Designing a minibinder against a TetR family regulator

The target is a TetR family transcriptional regulator from Duganella, possibly a single domain of it: MTTAPRASYHHGDLCSALILGAQELLVEQGIEAFSLRAVARRAGVSPAAPAYHFGDAAGLLTEVAIRGFNELTRCMMAGTAAGPRSPVERLHAMGQAYIHFAFANPALFHLMFRKEKMRITDALKTSANAAFLHLQATVCEAAGIDEQRIGEDLLASMLAAWSMVHGFAHLALDGQFERFAAPGSLDAFCETYIPRAIGQLRLLTQARPACDQEKNRGS

The starting design is a 66-residue minibinder: QYDRAEDRPIIEAEFRKYARRYRETGNPDHLFLAYALSEQFGFEIPEDLRPAAEEVAREYNRRYYF

Every structure and binding outcome described here is a computed prediction, not a measurement.

The binder's first helix lies along target Arg74 and Met77 and reaches His134 and Glu141. Its second helix covers target Asn70 and the stretch from Thr126 to His134. Its third helix meets target Asp122 and Lys125, and its terminal Phe66 rests among target Phe69, Lys115, Leu124 and Ala128. Each candidate mutates the running best, initially the starting design, and is compared with it.

1. Q: Should a candidate with Gln40→Asn and Phe66→Val be prioritized? A: There is no particular reason to; predicted binding is about unchanged. In helix 2, Asn40 keeps the hydrogen bond to target Asn70 and adds one to Ser127, while the small Val66 holds no steady target contact. The effects may cancel, or both may be minor. The starting design remains the running best.

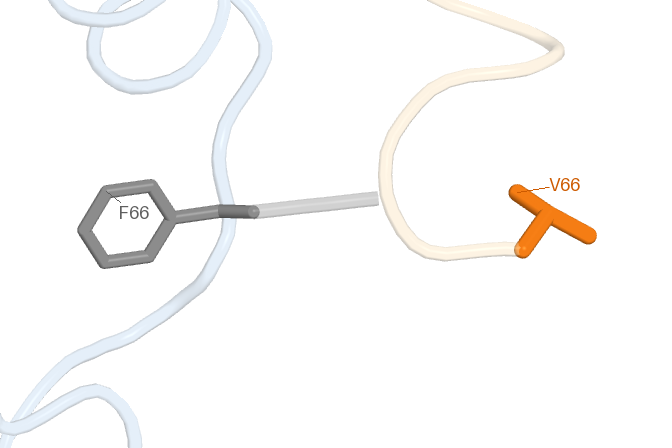
Phe66→Val, with the old binder laid onto the new pose and the old side chain gray, the new one orange and no target residue (otherwise blue) near enough to draw. The close-ups each come from a single predicted structure, whose polar contacts are dashed; some don't hold up in repeat predictions, and the text doesn't count them.

2. Q: Up, down or flat: predicted binding after Arg21→Lys, Asp29→Asn, Tyr64→Met and Phe66→Val? A: Flat, so none is kept. Lys21 preserves helix 1's salt bridge to target Glu141. Asn29 loses the hydrogen bond to target Gln136, Met64 only grazes target Lys125, and Val66 retains just target Lys115. Binder Asp7 also loses its salt bridge to target Arg74. The contacts do not explain why these losses are tolerated.

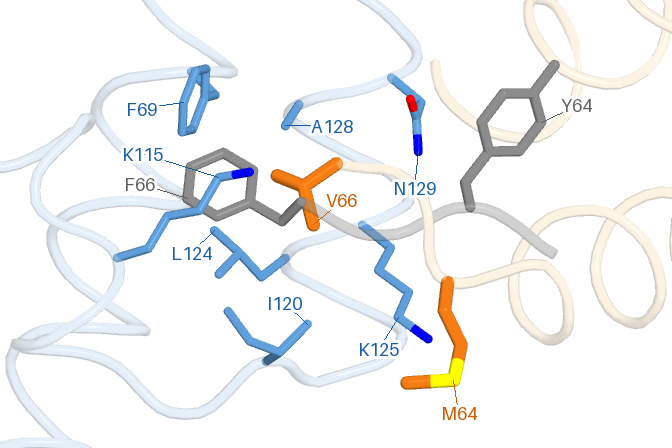
Phe66→Val and Tyr64→Met, with target Phe69, Lys115, Leu124, Lys125 and Asn129.

3. Q: Is the candidate with His30→Gln and Phe66→Ile predicted to bind more strongly? A: No, it appears weaker and is dropped. Gln30, in helix 2, still hydrogen-bonds to target Glu147. Ile66 keeps target Lys115 and Leu124 but loses Phe69 and Ala128. Since valine was tolerated there, losing the ring is an incomplete explanation; packing also loosens at binder Tyr18, Asp29 and Asn61.

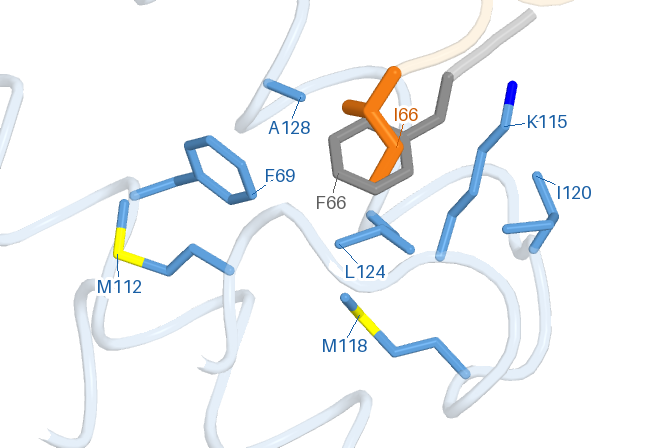
Phe66→Ile, with target Phe69, Lys115, Leu124 and Ala128.

4. Q: Do Asp7→Tyr and His30→Gln strengthen the modelled hold on the target? A: No, it gets far weaker, and both are discarded. Helix 1's Asp7 pairs with positively charged target Arg74, whereas neutral, bulky Tyr7 rests on target Ala78 instead. Gln30 keeps its hydrogen bond, but binder Tyr18, Asn27 and Asp29 lose packing. Removing the acid plausibly contributes, though Gln30 also appears in the previous weaker candidate.

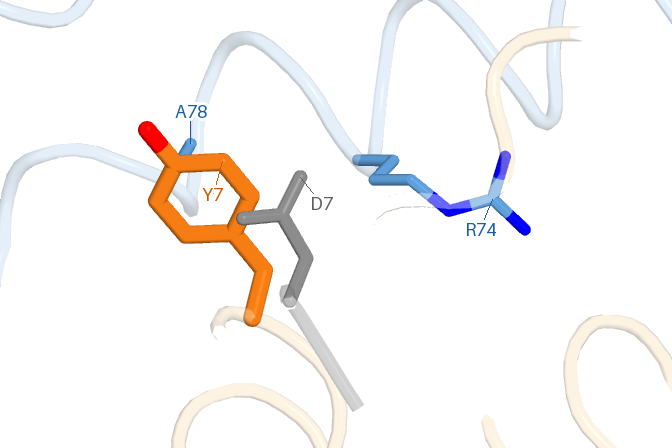
Asp7→Tyr, with target Arg74 and Ala78.

5. Q: Might Tyr35→Trp, Glu39→Lys, Gln40→Asn and Tyr64→Phe be expected to give poorer binding? A: No; this candidate should bind better, and it becomes the running best. Asn40 again adds a hydrogen bond to target Ser127, and Phe64, in the tail, settles against target Asn129, which tyrosine only brushed. In helix 2, Trp35 loses steady contact with target Thr126, and position 39 has none before or after. No single mutation can be credited, especially as Asn40 brought no net gain in candidate 1.

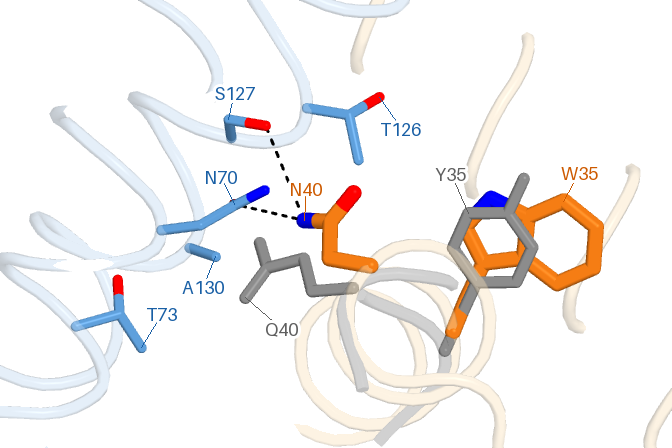
Gln40→Asn and Tyr35→Trp, with target Asn70, Thr126 and Ser127.

6. Q: Does a candidate with Arg4→Ile and Ile10→Phe deserve priority? A: No; predicted binding falls, and it is set aside. Ile4, in the opening loop, still touches target Arg74 and removes a like-charge pairing. Phe10 spreads from target Ala78 onto Met77 and Ala81, but binder Ile11 loses Met77. The larger ring may displace its helix 1 neighbor, so added contact need not help.

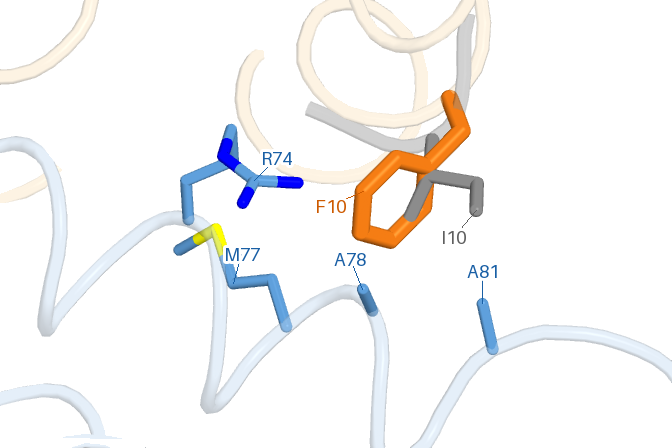
Ile10→Phe, with target Met77, Ala78 and Ala81.

7. Q: With Asn40→Met and Asn61→Leu, does predicted binding go up, go down or stay flat? A: Up, making this the running best. Met40 trades hydrogen bonds for packing across target Asn70, Thr73, Ser127 and Ala130. In helix 3, Leu61 loses the hydrogen bond to target Thr126 but keeps its packing on Asp122 and Lys125 and the backbone bond to Lys125. Burying nonpolar surface probably outweighs the lost polar bonds, with credit unresolved between the mutations.

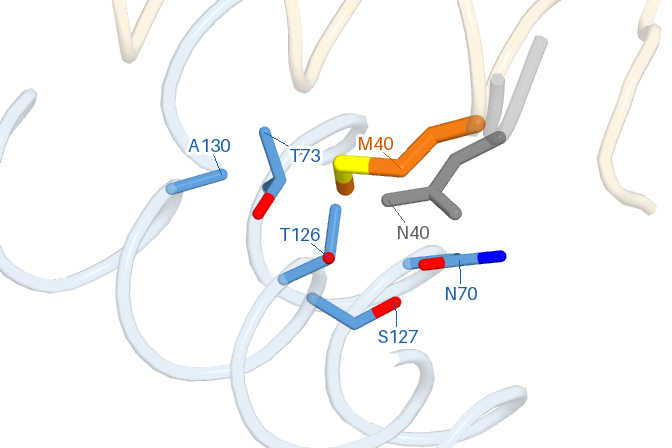
Asn40→Met, with target Asn70, Thr73, Ser127 and Ala130.

8. Q: Is stronger binding predicted with Arg16→Asp and Tyr65→Gly? A: No, it appears comparable, and the running best stands. Position 16, in helix 1, makes no steady target contact with either charge. Tyr65, in the tail, only skims target Lys115, Ile120 and Lys125, and glycine skims Lys125 and Asn129. Neither side chain seems to contribute much.

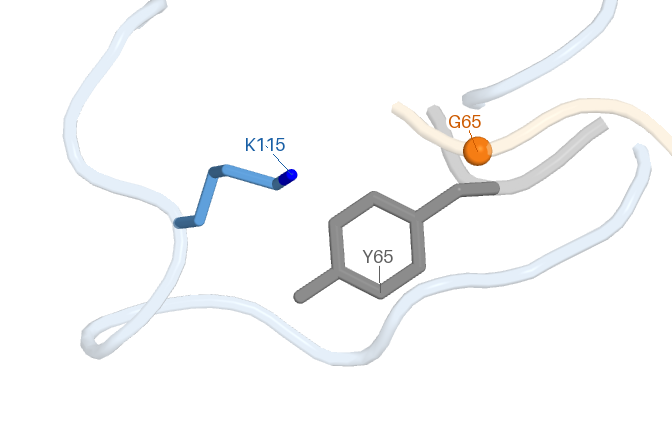
Tyr65→Gly, with target Lys115.

9. Q: Do Asp7→Gln, Glu14→Arg, Phe32→Leu and Met40→Leu tighten the predicted grip? A: No, it weakens greatly, and none is kept. Gln7 cannot form the salt bridge to target Arg74. Arg14 gains a hydrogen bond to target Thr80 but replaces helix 1's salt bridge to target Arg90 with a positive charge. Leu32 still touches target Leu133, while Leu40 exchanges target Ala130 for Thr126. Losing both acids beside target arginines is a likely cause.

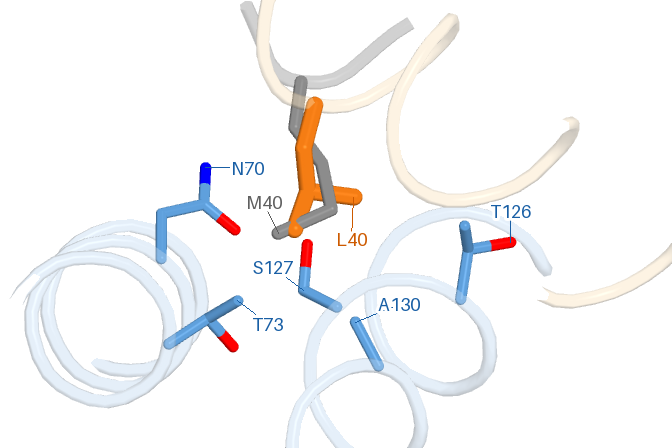
Met40→Leu, with target Asn70, Thr73, Thr126, Ser127 and Ala130.

10. Q: Should poorer binding be expected from Tyr18→His and Leu33→Met? A: No; it should be similar, and the running best is unchanged. His18, in helix 1, gives up tyrosine's hydrogen bond to target His134 and its packing on His134 and Ala137. Met33, in helix 2, keeps target Ala130 and Leu133 but loses His134. Contact with target His134 therefore looks dispensable here.

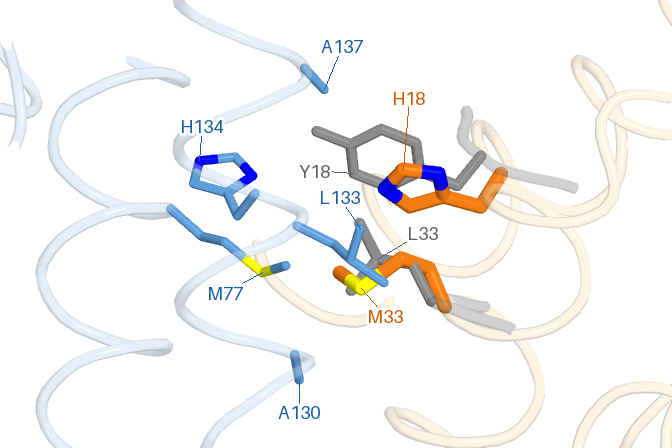
Leu33→Met and Tyr18→His, with target Ala130, Leu133, His134 and Ala137.

11. Q: Is a candidate with His30→Leu and Phe64→Tyr worth prioritizing? A: Not particularly; predicted binding holds level, so neither is adopted. Leu30 cannot hydrogen-bond to target Glu147, suggesting that bond matters little. Tyr64, like phenylalanine, packs on target Asn129 and makes a backbone bond to Lys125, so either ring seems to serve.

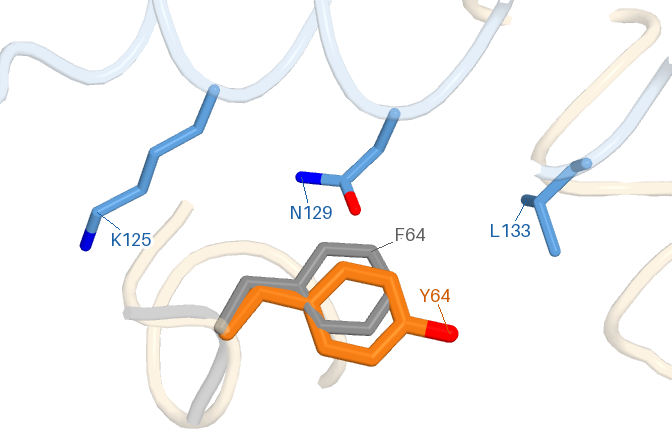
Phe64→Tyr, with target Lys125 and Asn129.

12. Q: Up, down or flat: modelled binding after Tyr18→Ala, Phe32→Val, Leu37→Val and Tyr65→His? A: Down, and the candidate is dropped. Ala18 and His65 make no steady target contact, though earlier losses at those positions were tolerated. Val32 still reaches target Leu133, but Val37 scarcely reaches target Met77, on which leucine packed. Shrinking several side chains together, including these in helix 2, probably leaves the interface underfilled.

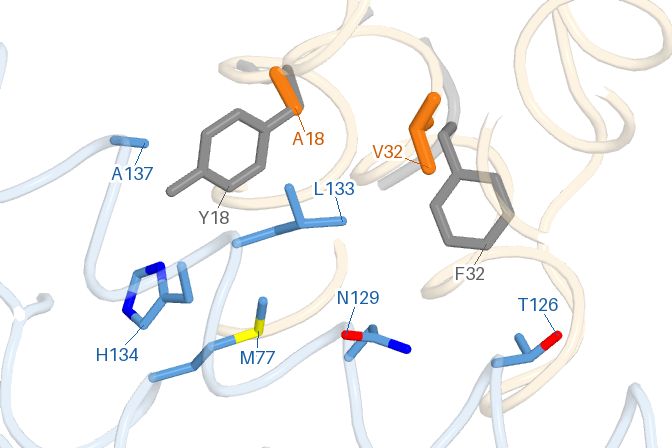
Phe32→Val and Tyr18→Ala, with target Leu133, His134 and Ala137.

13. Q: Is the candidate with Glu14→Gln and Arg21→Lys predicted to bind more strongly? A: No, it looks comparable, and the running best stays. Gln14 still packs on target Met77 without the salt bridge to Arg90. Lys21 pairs with target Glu141 but no longer Glu147. A neutral residue at 14 thus seems acceptable, so candidate 9's decline may owe more to charge reversal or its other mutations.

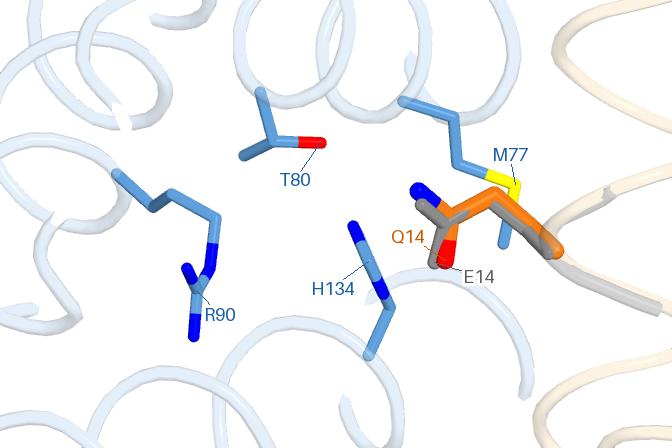
Glu14→Gln, with target Met77 and Arg90.

14. Q: Do Arg4→Gln, Asp29→Glu, Trp35→Leu and Phe66→Tyr strengthen predicted binding? A: No, it gets weaker, and none is carried forward. Gln4 loses a salt bridge that arginine makes to target Glu71 in the running best. Glu29 preserves aspartate's contacts, while Leu35 leaves target Thr126, which Trp35 now touches. Tyr66 keeps target Lys115 and Ile120 but loses Phe69, Leu124 and Ala128, perhaps because its hydroxyl suits that nonpolar patch poorly. Any of these losses could contribute.

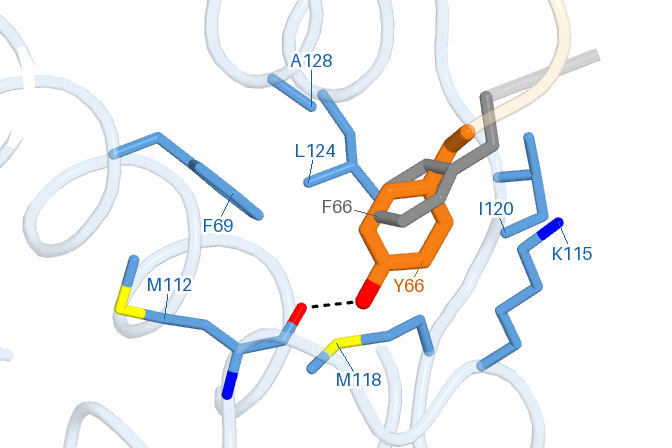
Phe66→Tyr, with target Phe69, Lys115, Ile120, Leu124 and Ala128.

15. Q: Might Met40→Asn and Phe41→Leu be expected to bind the target more poorly? A: Yes, poorer binding is expected, so both are discarded. Asn40 hydrogen-bonds to target Asn70 but abandons Thr73, Ser127 and Ala130. Leu41 loses the ring's packing on target Asn70 and only brushes Arg74. This end of helix 2 appears to benefit from larger nonpolar side chains.

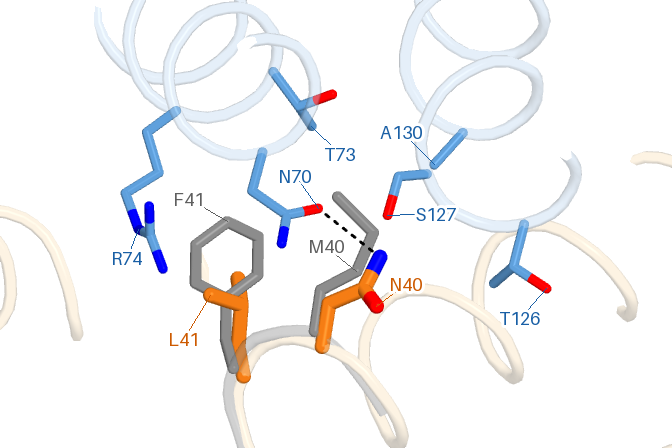
Met40→Asn and Phe41→Leu, with target Asn70, Thr73, Arg74, Ser127 and Ala130.

16. Q: Should Met40→Gln and Phe66→Gln be given priority? A: No; predicted binding falls, and the running best is retained. Gln40 is about as long as methionine yet packs only on target Asn70, suggesting that nonpolar character matters as well as reach. Gln66 keeps only a glancing contact with target Lys115, and binder Phe64 loses its backbone bond to target Lys125. Either mutation could be responsible.

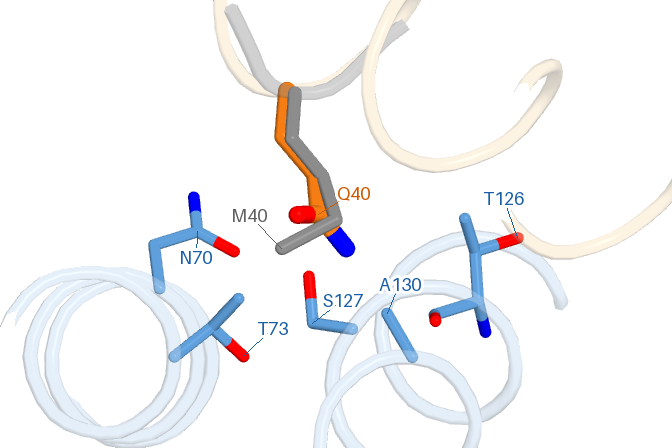
Met40→Gln, with target Asn70, Thr73, Ser127 and Ala130.

17. Q: Up, down or flat: predicted binding after Asp7→Asn, Ile11→Ala, Phe41→Tyr and Phe64→Ile? A: Far down, and none is kept. Asn7 replaces the salt bridge to target Arg74 with a hydrogen bond, and Ala11 is too short to pack on target Arg74 and Met77. Tyr41 leaves target Asn70, while Ile64 loses the backbone bond to target Lys125 and firm contact with Asn129. Binder Met40 also slips off target Ser127 and Ala130. The damage is probably cumulative.

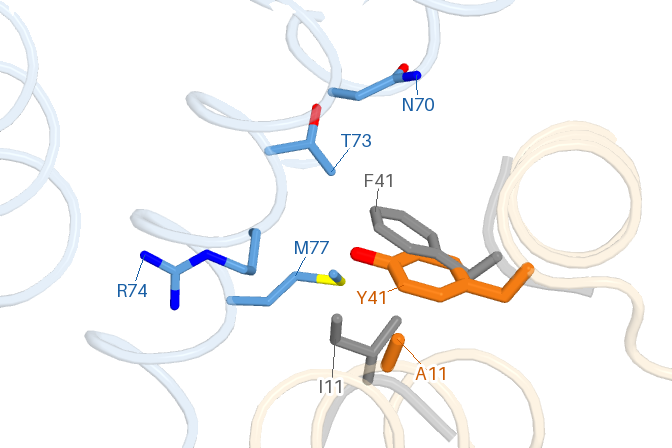
Phe41→Tyr and Ile11→Ala, with target Asn70, Arg74 and Met77.

The best design overall is candidate 7, which has a confidently modelled interface and is predicted to bind better than the start. It carries Tyr35→Trp, Glu39→Lys, Gln40→Met, Asn61→Leu and Tyr64→Phe.

Its sequence is: QYDRAEDRPIIEAEFRKYARRYRETGNPDHLFLAWALSKMFGFEIPEDLRPAAEEVAREYLRRFYF

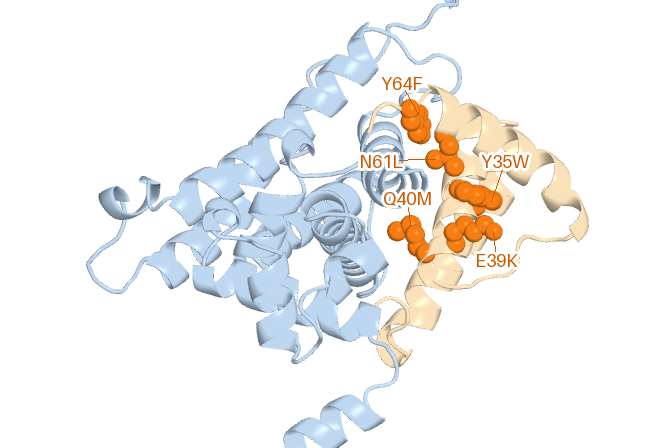
The whole final complex, with the target pale blue, the binder pale orange and side chains that differ from the start as orange spheres.

What does this target want? Mutations always come in groups here, so each preference is an inference. The predictions favor a long, flexible, nonpolar methionine at binder position 40, spanning target Asn70, Thr73, Ser127 and Ala130, together with leucine at 61 against target Asp122 and Lys125. They favor aspartate at 7 beside target Arg74: every candidate replacing it fares far worse, although candidate 2 loses the salt bridge itself without apparent cost. They also favor keeping Ile11 and Leu37 on target Met77, Phe41 on target Asn70, and an aromatic ring at 64 on target Asn129. Phe66 fills the patch around target Phe69 and Leu124 most fully, though valine is tolerated in the starting design.

Binder positions 16, 18, 30 and 65 appear more forgiving, and lysine can replace arginine at 21. The predictions argue against polar side chains at 40 or 66, a positive charge at 14 near target Arg90, extra bulk at 10, and shrinking several packing residues at once.